# Nanobody variants against an Okibacterium hexapeptide-repeat transferase

The target is the transferase hexapeptide (six repeat-containing protein) of Okibacterium fritillariae.

Target sequence: MTLWIRAWGGNVGAGLTVERGATLRHPPSSGWDIGTAVYLGRNCILDIQPGAVLAIGSRTKIMHFVVIGAETRIEIGEDVQISEFSSVRDANHVIDSPVVIAKSGMKSSAISIGNDVWVGRGSAVLSGAKIESGAVVGANSVVNKGVDSDSIVAGAPARLLRKRQNR

Starting nanobody, numbered sequentially along the chain: QVQLVESGGGLVQVGGSLRLSCVVSGSTFDRRPFGWYRQAPGKRREMVADITVLGLANYAGSVKGRFTISRDNAKKTSYLQMNNVKPEDTGVYYCRLRFSRDYWGQGTQVTVSS

This is the structural model for those sequences.
Amino acid sequence: MTLWIRAWGGNVGAGLTVERGATLRHPPSSGWDIGTAVYLGRNCILDIQPGAVLAIGSRTKIMHFVVIGAETRIEIGEDVQISEFSSVRDANHVIDSPVVIAKSGMKSSAISIGNDVWVGRGSAVLSGAKIESGAVVGANSVVNKGVDSDSIVAGAPARLLRKRQNR
Amino acid sequence: QVQLVESGGGLVQVGGSLRLSCVVSGSTFDRRPFGWYRQAPGKRREMVADITVLGLANYAGSVKGRFTISRDNAKKTSYLQMNNVKPEDTGVYYCRLRFSRDYWGQGTQVTVSS
């Protein structure tokens, strides 16, 4: 995986771990910047469009069956955990048009996830989400807005439960 | 290849302000997060602030509310605005360019005097 990413102009630090079944939907590009000791779990899908940017900070773990879909830009910081079966996608179908949704095209807005973030299993991080450092997203949540630093949020749509303490 | 140059360090009085700059050269991947770190004598290097390409900033608790990190992607430059400085802010300040490989500047000295 590391040599493959670099062969297509991507940047990857040492210690990339890739479990069996990980899939790249498109070739890597010079827009890929992956830190050291990054982990990609079983059957993860990286659906990164040509010309899109994928940035993943060091020691970040993308757990099993996670889908990352980038039309423009997805940034994920250091020491992040994206738990099993979660989705991070920066694009949606256009729905307010006179044609069927499948033919209406896509609308994208970059996603930014800070450092020391935990995205609970089965959660969806939607187009334009900005999750600040230290945030926690509860299991099976939908994040469609900004999440402030050190906040614990949950639900669909995600709402603030409380702040982390002793930070 | 890739070089980071800090500037703007010097002597500043307690309660004063100082602005540090970090210019990146030689990088074709200048869209990486910037970080600012500092090291006081006898202490380990600690994170002060970092900022993503999209402008998402993160701060150490000891500087939150007093320091502001920013970036100018066109100039490949990061700034650290230090306000209401304290003696504890004395040290060598380093900028860091992250991800696939760590790049560090040589550092700039900040000395806070009473």

All structures and changes in binding described here come from computation, and none has been measured.

## The three CDR loops

Trial 1 makes the swap R31F in the nanobody's CDR1, and it is predicted to be neutral. The starting design has no reliably modelled binding mode, so there are no earlier contacts to compare. The new phenylalanine only grazes target R73, apparently too little for its ring to matter. The starting design remains the reference, the best design so far and the one on which each new swap is made.

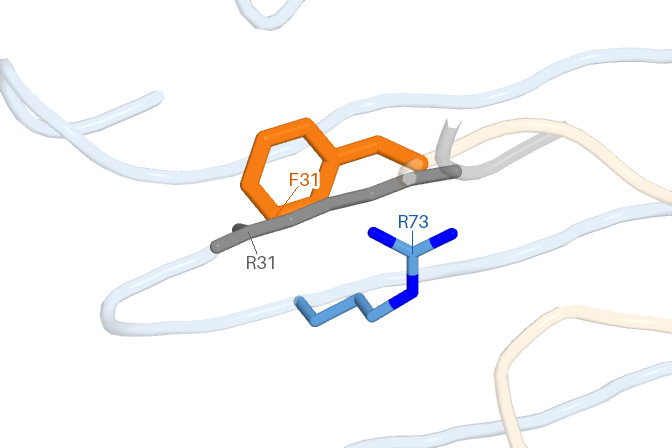
Close-up of R31F with target R73, showing the old side chain in gray, the new one in orange and the target's residues in blue. Here and below, any dashes link polar atoms that lie close in one sampled model; some don't hold up in repeat predictions, and the text doesn't count them.

In trial 2, S100L in CDR3 is disfavored by the calculation. A small hydroxyl side chain gives way to a larger, hydrophobic one. Neither version docks in a dependable way, so no particular contact explains the decline, and S100 stays.

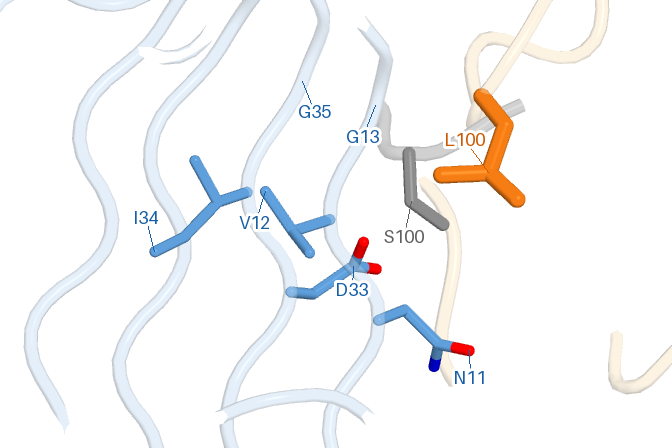
S100L with target N11, V12, G13, D33, I34 and G35.

Trial 3, F99I at the neighboring CDR3 position, underperforms in silico. The side chain remains hydrophobic but trades a flat ring for a β-branched shape. The binding mode is uncertain both before and after, leaving the loss unexplained, and the swap is dropped.

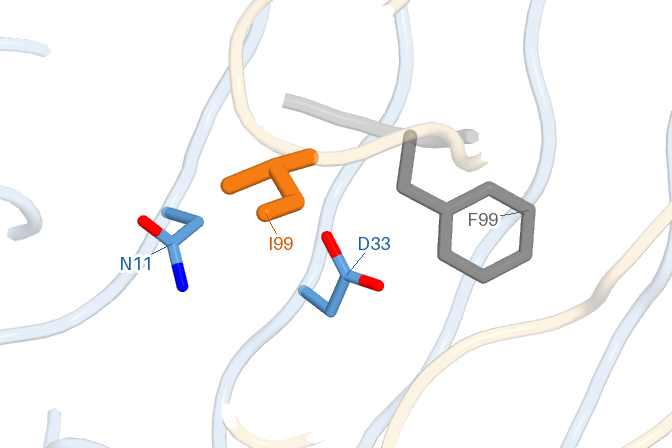
F99I with target N11 and D33, the old binder laid onto the new pose.

The CDR3 swap S100R, in trial 4, is predicted to be harmful. The nanobody still has no settled placement on the target. Since leucine also does worse than serine, this position may have little room for a larger side chain, whether charged or nonpolar. The reference is unchanged.

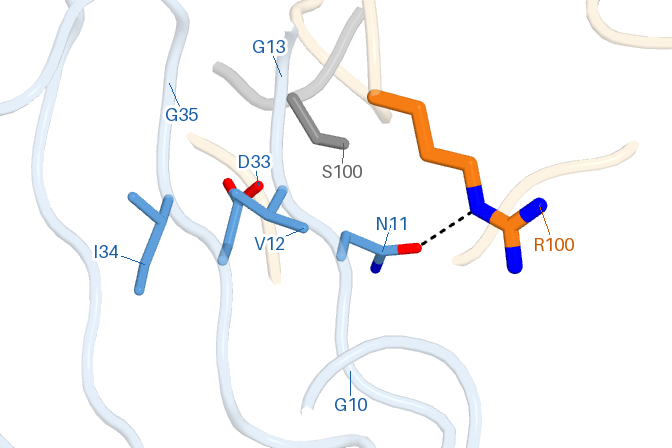
S100R with target G10, N11, V12, G13, D33, I34 and G35.

Trial 5 introduces D50S in CDR2, which is predicted to be deleterious. Serine remains polar but is shorter than aspartate and lacks its negative charge. With no trustworthy model of either complex, it is unclear which difference matters. D50 is retained.

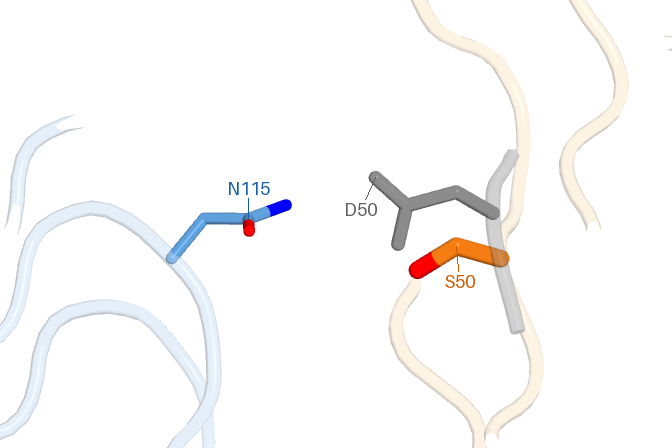
D50S with target N115.

In trial 6, the CDR2 swap L56E underperforms the reference in silico. It replaces a hydrocarbon side chain with a carboxylate, which is costly to shield from water unless it finds a partner. The docking remains too uncertain to show whether that is the cause, and the leucine is kept.

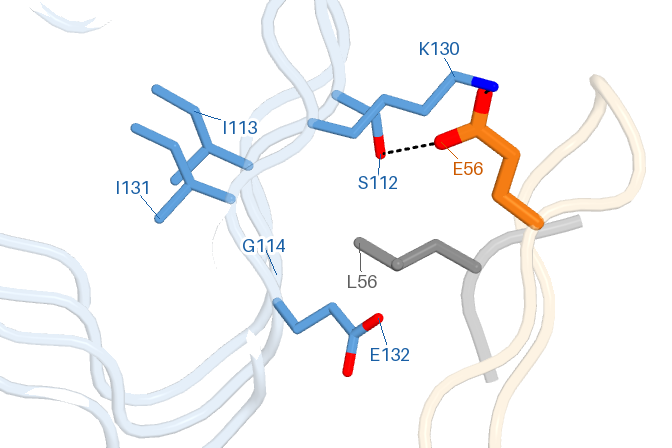
L56E with target S112, I113, G114, K130, I131 and E132.

## CDR3 and CDR1 near target D33 and R73

Trial 7, F99N in CDR3, is strongly favored by the calculation. Where the phenylalanine version has no clear binding mode, the nanobody now takes up a defined one, with N99 lying against target D33 and hydrogen-bonding to it. An asparagine amide can donate a hydrogen bond to an aspartate, which neither phenylalanine nor isoleucine can do with its side chain. A compact polar group therefore seems to suit this acidic spot. The F99N design becomes the reference.

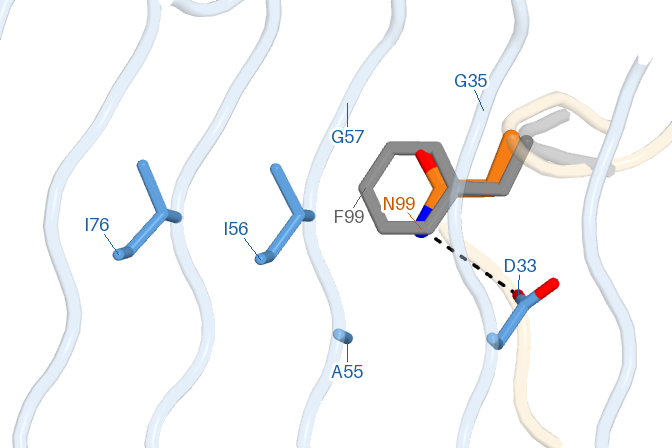
F99N with target D33, G35, A55, I56, G57 and I76.

In trial 8, R31K in CDR1 is predicted to be beneficial. The arginine of the reference brushes target R73, whereas the lysine makes a similarly marginal contact with target D33. Moving a positive charge from beside an arginine toward an aspartate may be electrostatically helpful. However, no salt bridge forms at this position, and such faint contacts give only a tentative explanation. The new reference carries R31K+F99N.

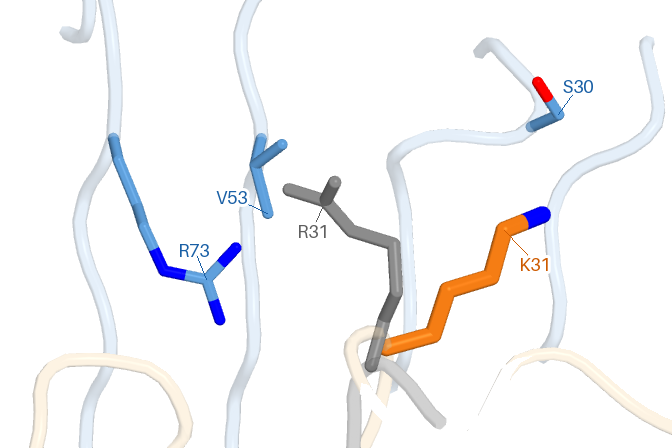
R31K with target S30, V53 and R73.

## CDR2 beside target R73 and E75

Trial 9 tests L54V in CDR2, and the swap is predicted to be highly deleterious. L54 rests against target R73 and E75, and its backbone hydrogen-bonds to E75. Valine keeps the contact with R73 but loses both the packing and the backbone bond with E75. Elsewhere, nanobody D102 comes close to target E78, bringing negative charges together.

Leucine's extra reach probably lets it cover the nonpolar stems of both charged target side chains, while the shorter, β-branched valine may seat the loop differently. Even a conservative swap can thus disturb a main-chain interaction. The reference keeps L54.

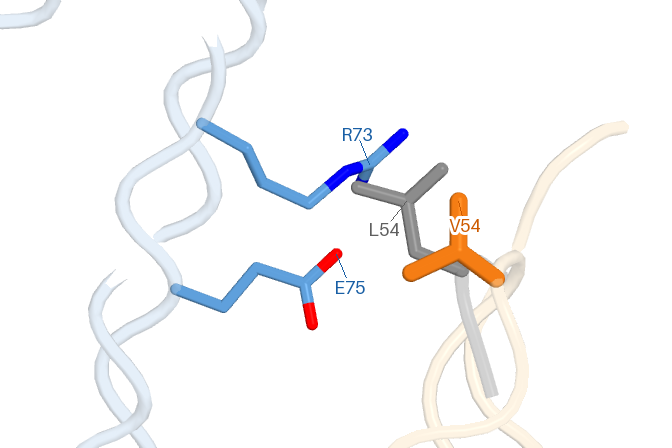
L54V with target R73 and E75, the old binder laid onto the new pose.

## CDR3 near target N11, V12 and D33

S100N, the CDR3 swap in trial 10, underperforms by a wide margin in silico. In the reference, S100 nestles against target N11 and V12 and hydrogen-bonds to target D33 through both its backbone and its side chain. Asparagine preserves the packing and the backbone bond, but the side-chain bond disappears.

Polarity alone is evidently not enough. Serine's short hydroxyl seems to sit at the right distance from D33, and a need for a small side chain would also fit the results for leucine and arginine in the starting design. The swap is discarded.

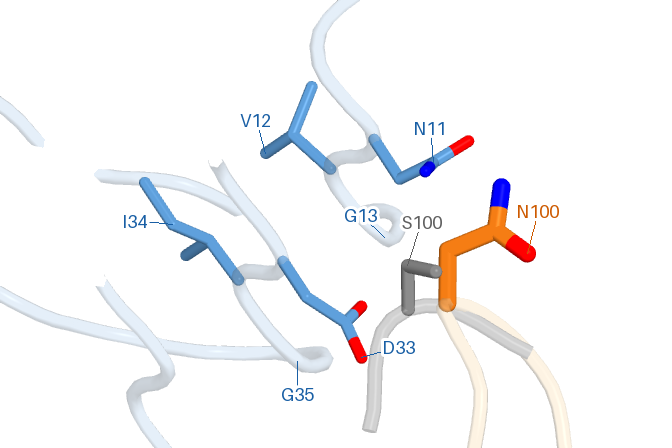
S100N with target N11, V12, G13, D33, I34 and G35.

In trial 11, N99H in CDR3 is predicted to be very harmful. N99 touches and hydrogen-bonds to target D33, but with histidine the nanobody no longer has a well-defined binding mode. Histidine can donate hydrogen bonds too, so the likely problem is the bulk or geometry of its ring. Of the four residues examined here, only the small amide gives a convincing modelled complex, and N99 stays.

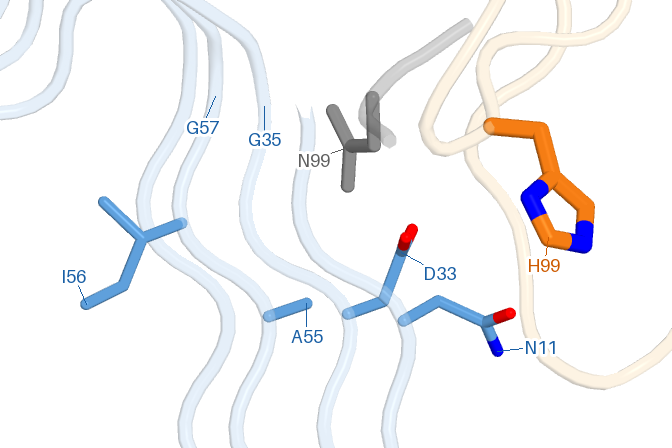
N99H with target N11, D33, G35, A55, I56 and G57.

## CDR2 along target S112, N115 and S133

Trial 12 makes the CDR2 swap N58D, which outperforms the reference in silico. N58 simply lies against target S133. Aspartate keeps that contact, adds packing and a hydrogen bond with target N115, and forms a salt bridge with target R167.

The two side chains are nearly the same size, so the gain probably comes from the carboxylate, which can accept a hydrogen bond from an amide and pair with an arginine. Framework K64 of the nanobody also ends up near R167, a like-charge approach that does not cancel the predicted benefit. The reference is now R31K+N58D+F99N.

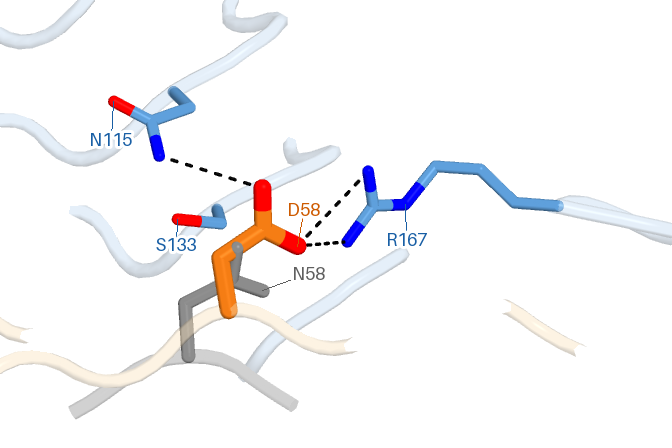
N58D with target N115, S133 and R167.

In trial 13, the calculation strongly disfavors D50V in CDR2. D50 hydrogen-bonds to target N115, whereas valine has no polar group and makes only glancing contact with it. The effects spread through the interface: nanobody D58 loses its own hydrogen bond to N115, nanobody R96 loses its salt bridge with target E78, and nanobody R98 approaches the like-charged target R59. New hydrogen bonds from N99 to the target backbone at D33 and G35 do not compensate.

D50 appears to help organize a polar network around N115 and E78. The earlier decline with serine is consistent with a need for the carboxylate's charge or reach. D50 is again retained.

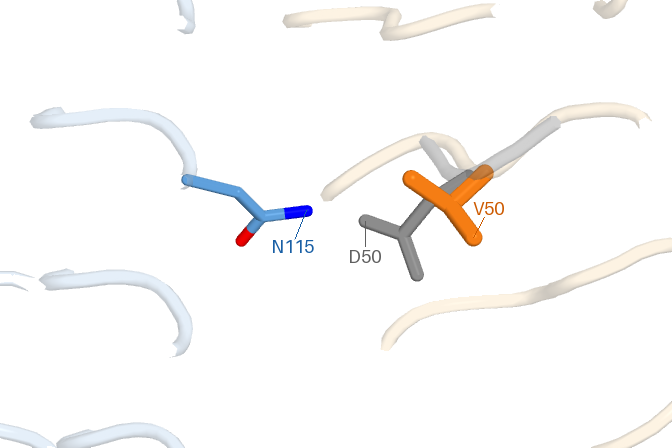
D50V with target N115.

Trial 14, L56I in CDR2, is predicted to be harmless but no improvement. Leucine and isoleucine both sit against target S112 and E132, and the variant adds a hydrogen bond from the backbone of nanobody A57 to target S133 without a clear net gain. The site seems to accept either aliphatic shape. Its closeness to E132 also suggests, in hindsight, that the glutamate of trial 6 would face a like charge. The reference keeps L56.

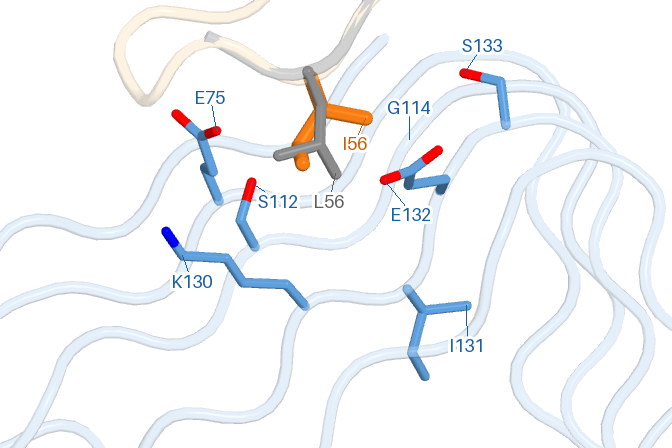
L56I with target E75, S112, G114, K130, I131, E132 and S133.

## The base of CDR3 and target E78

In trial 15, R96I in CDR3 is predicted to be deleterious. R96 forms a salt bridge with target E78, while isoleucine makes no lasting contact with the target. Nanobody R98 takes over the salt bridge but gives up its packing against E78, and nanobody D50 now lies close to that same negative charge. Farther along the loop, N99 gains a hydrogen bond to the backbone of target D33, and S100 loses the bond from its own backbone to D33.

R96 may therefore both pair with E78 and offset the charge of D50, and the substitute salt bridge seems not to make up for its removal. The swap is not carried forward.

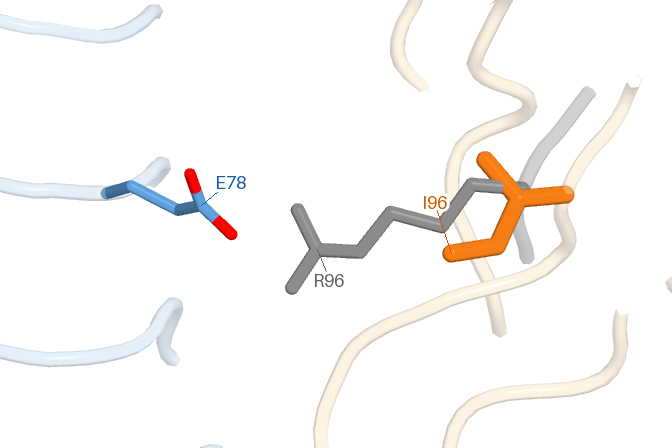
R96I with target E78.

## The interface as a whole

The best design overall is R31K+N58D+F99N, the product of trial 12. It is predicted to bind far better than the starting nanobody, and its interface is modelled with confidence.

Final sequence: QVQLVESGGGLVQVGGSLRLSCVVSGSTFDKRPFGWYRQAPGKRREMVADITVLGLADYAGSVKGRFTISRDNAKKTSYLQMNNVKPEDTGVYYCRLRNSRDYWGQGTQVTVSS

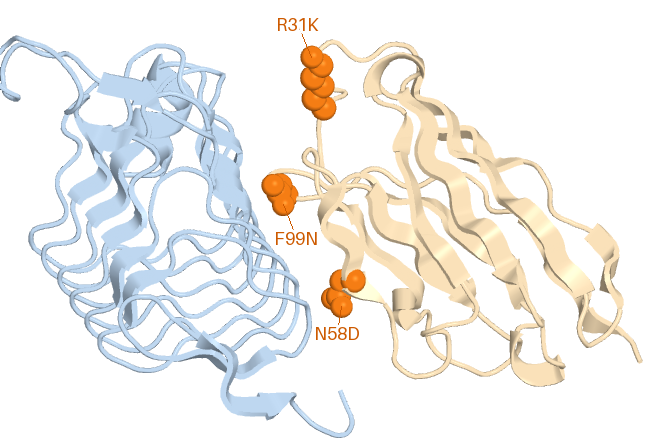
The final complex, with the target in pale blue, the nanobody in pale orange and the side chains that differ from the start as orange spheres.

The predictions favor a mostly polar interface with closely fitted side chains. Target D33 is best met by small hydrogen-bond donors, asparagine at nanobody position 99 and serine at 100, with the serine also touching target N11 and V12. Nanobody R32 adds a salt bridge to D33, although it is never varied. At the peripheral position 31, lysine is preferred to arginine.

Around target N115, the calculations favor aspartates at nanobody positions 50 and 58, the latter also pairing with target R167. Target E78 is best matched by arginine at 96. The modelled interface draws further support from untested nanobody residues: R98 contacts target E78 and N115, T52 hydrogen-bonds to target E75, V53 rests against target R73, and K64 pairs with target D150.

Aliphatic side chains are favored at two CDR2 positions: leucine at 54, spanning target R73, E75 and S112, and leucine or isoleucine at 56, against target S112 and E132. The predictions advise against rings or hydrophobic residues at 99, enlarging S100, shortening L54, placing an acid at 56, and removing the charge of D50 or R96.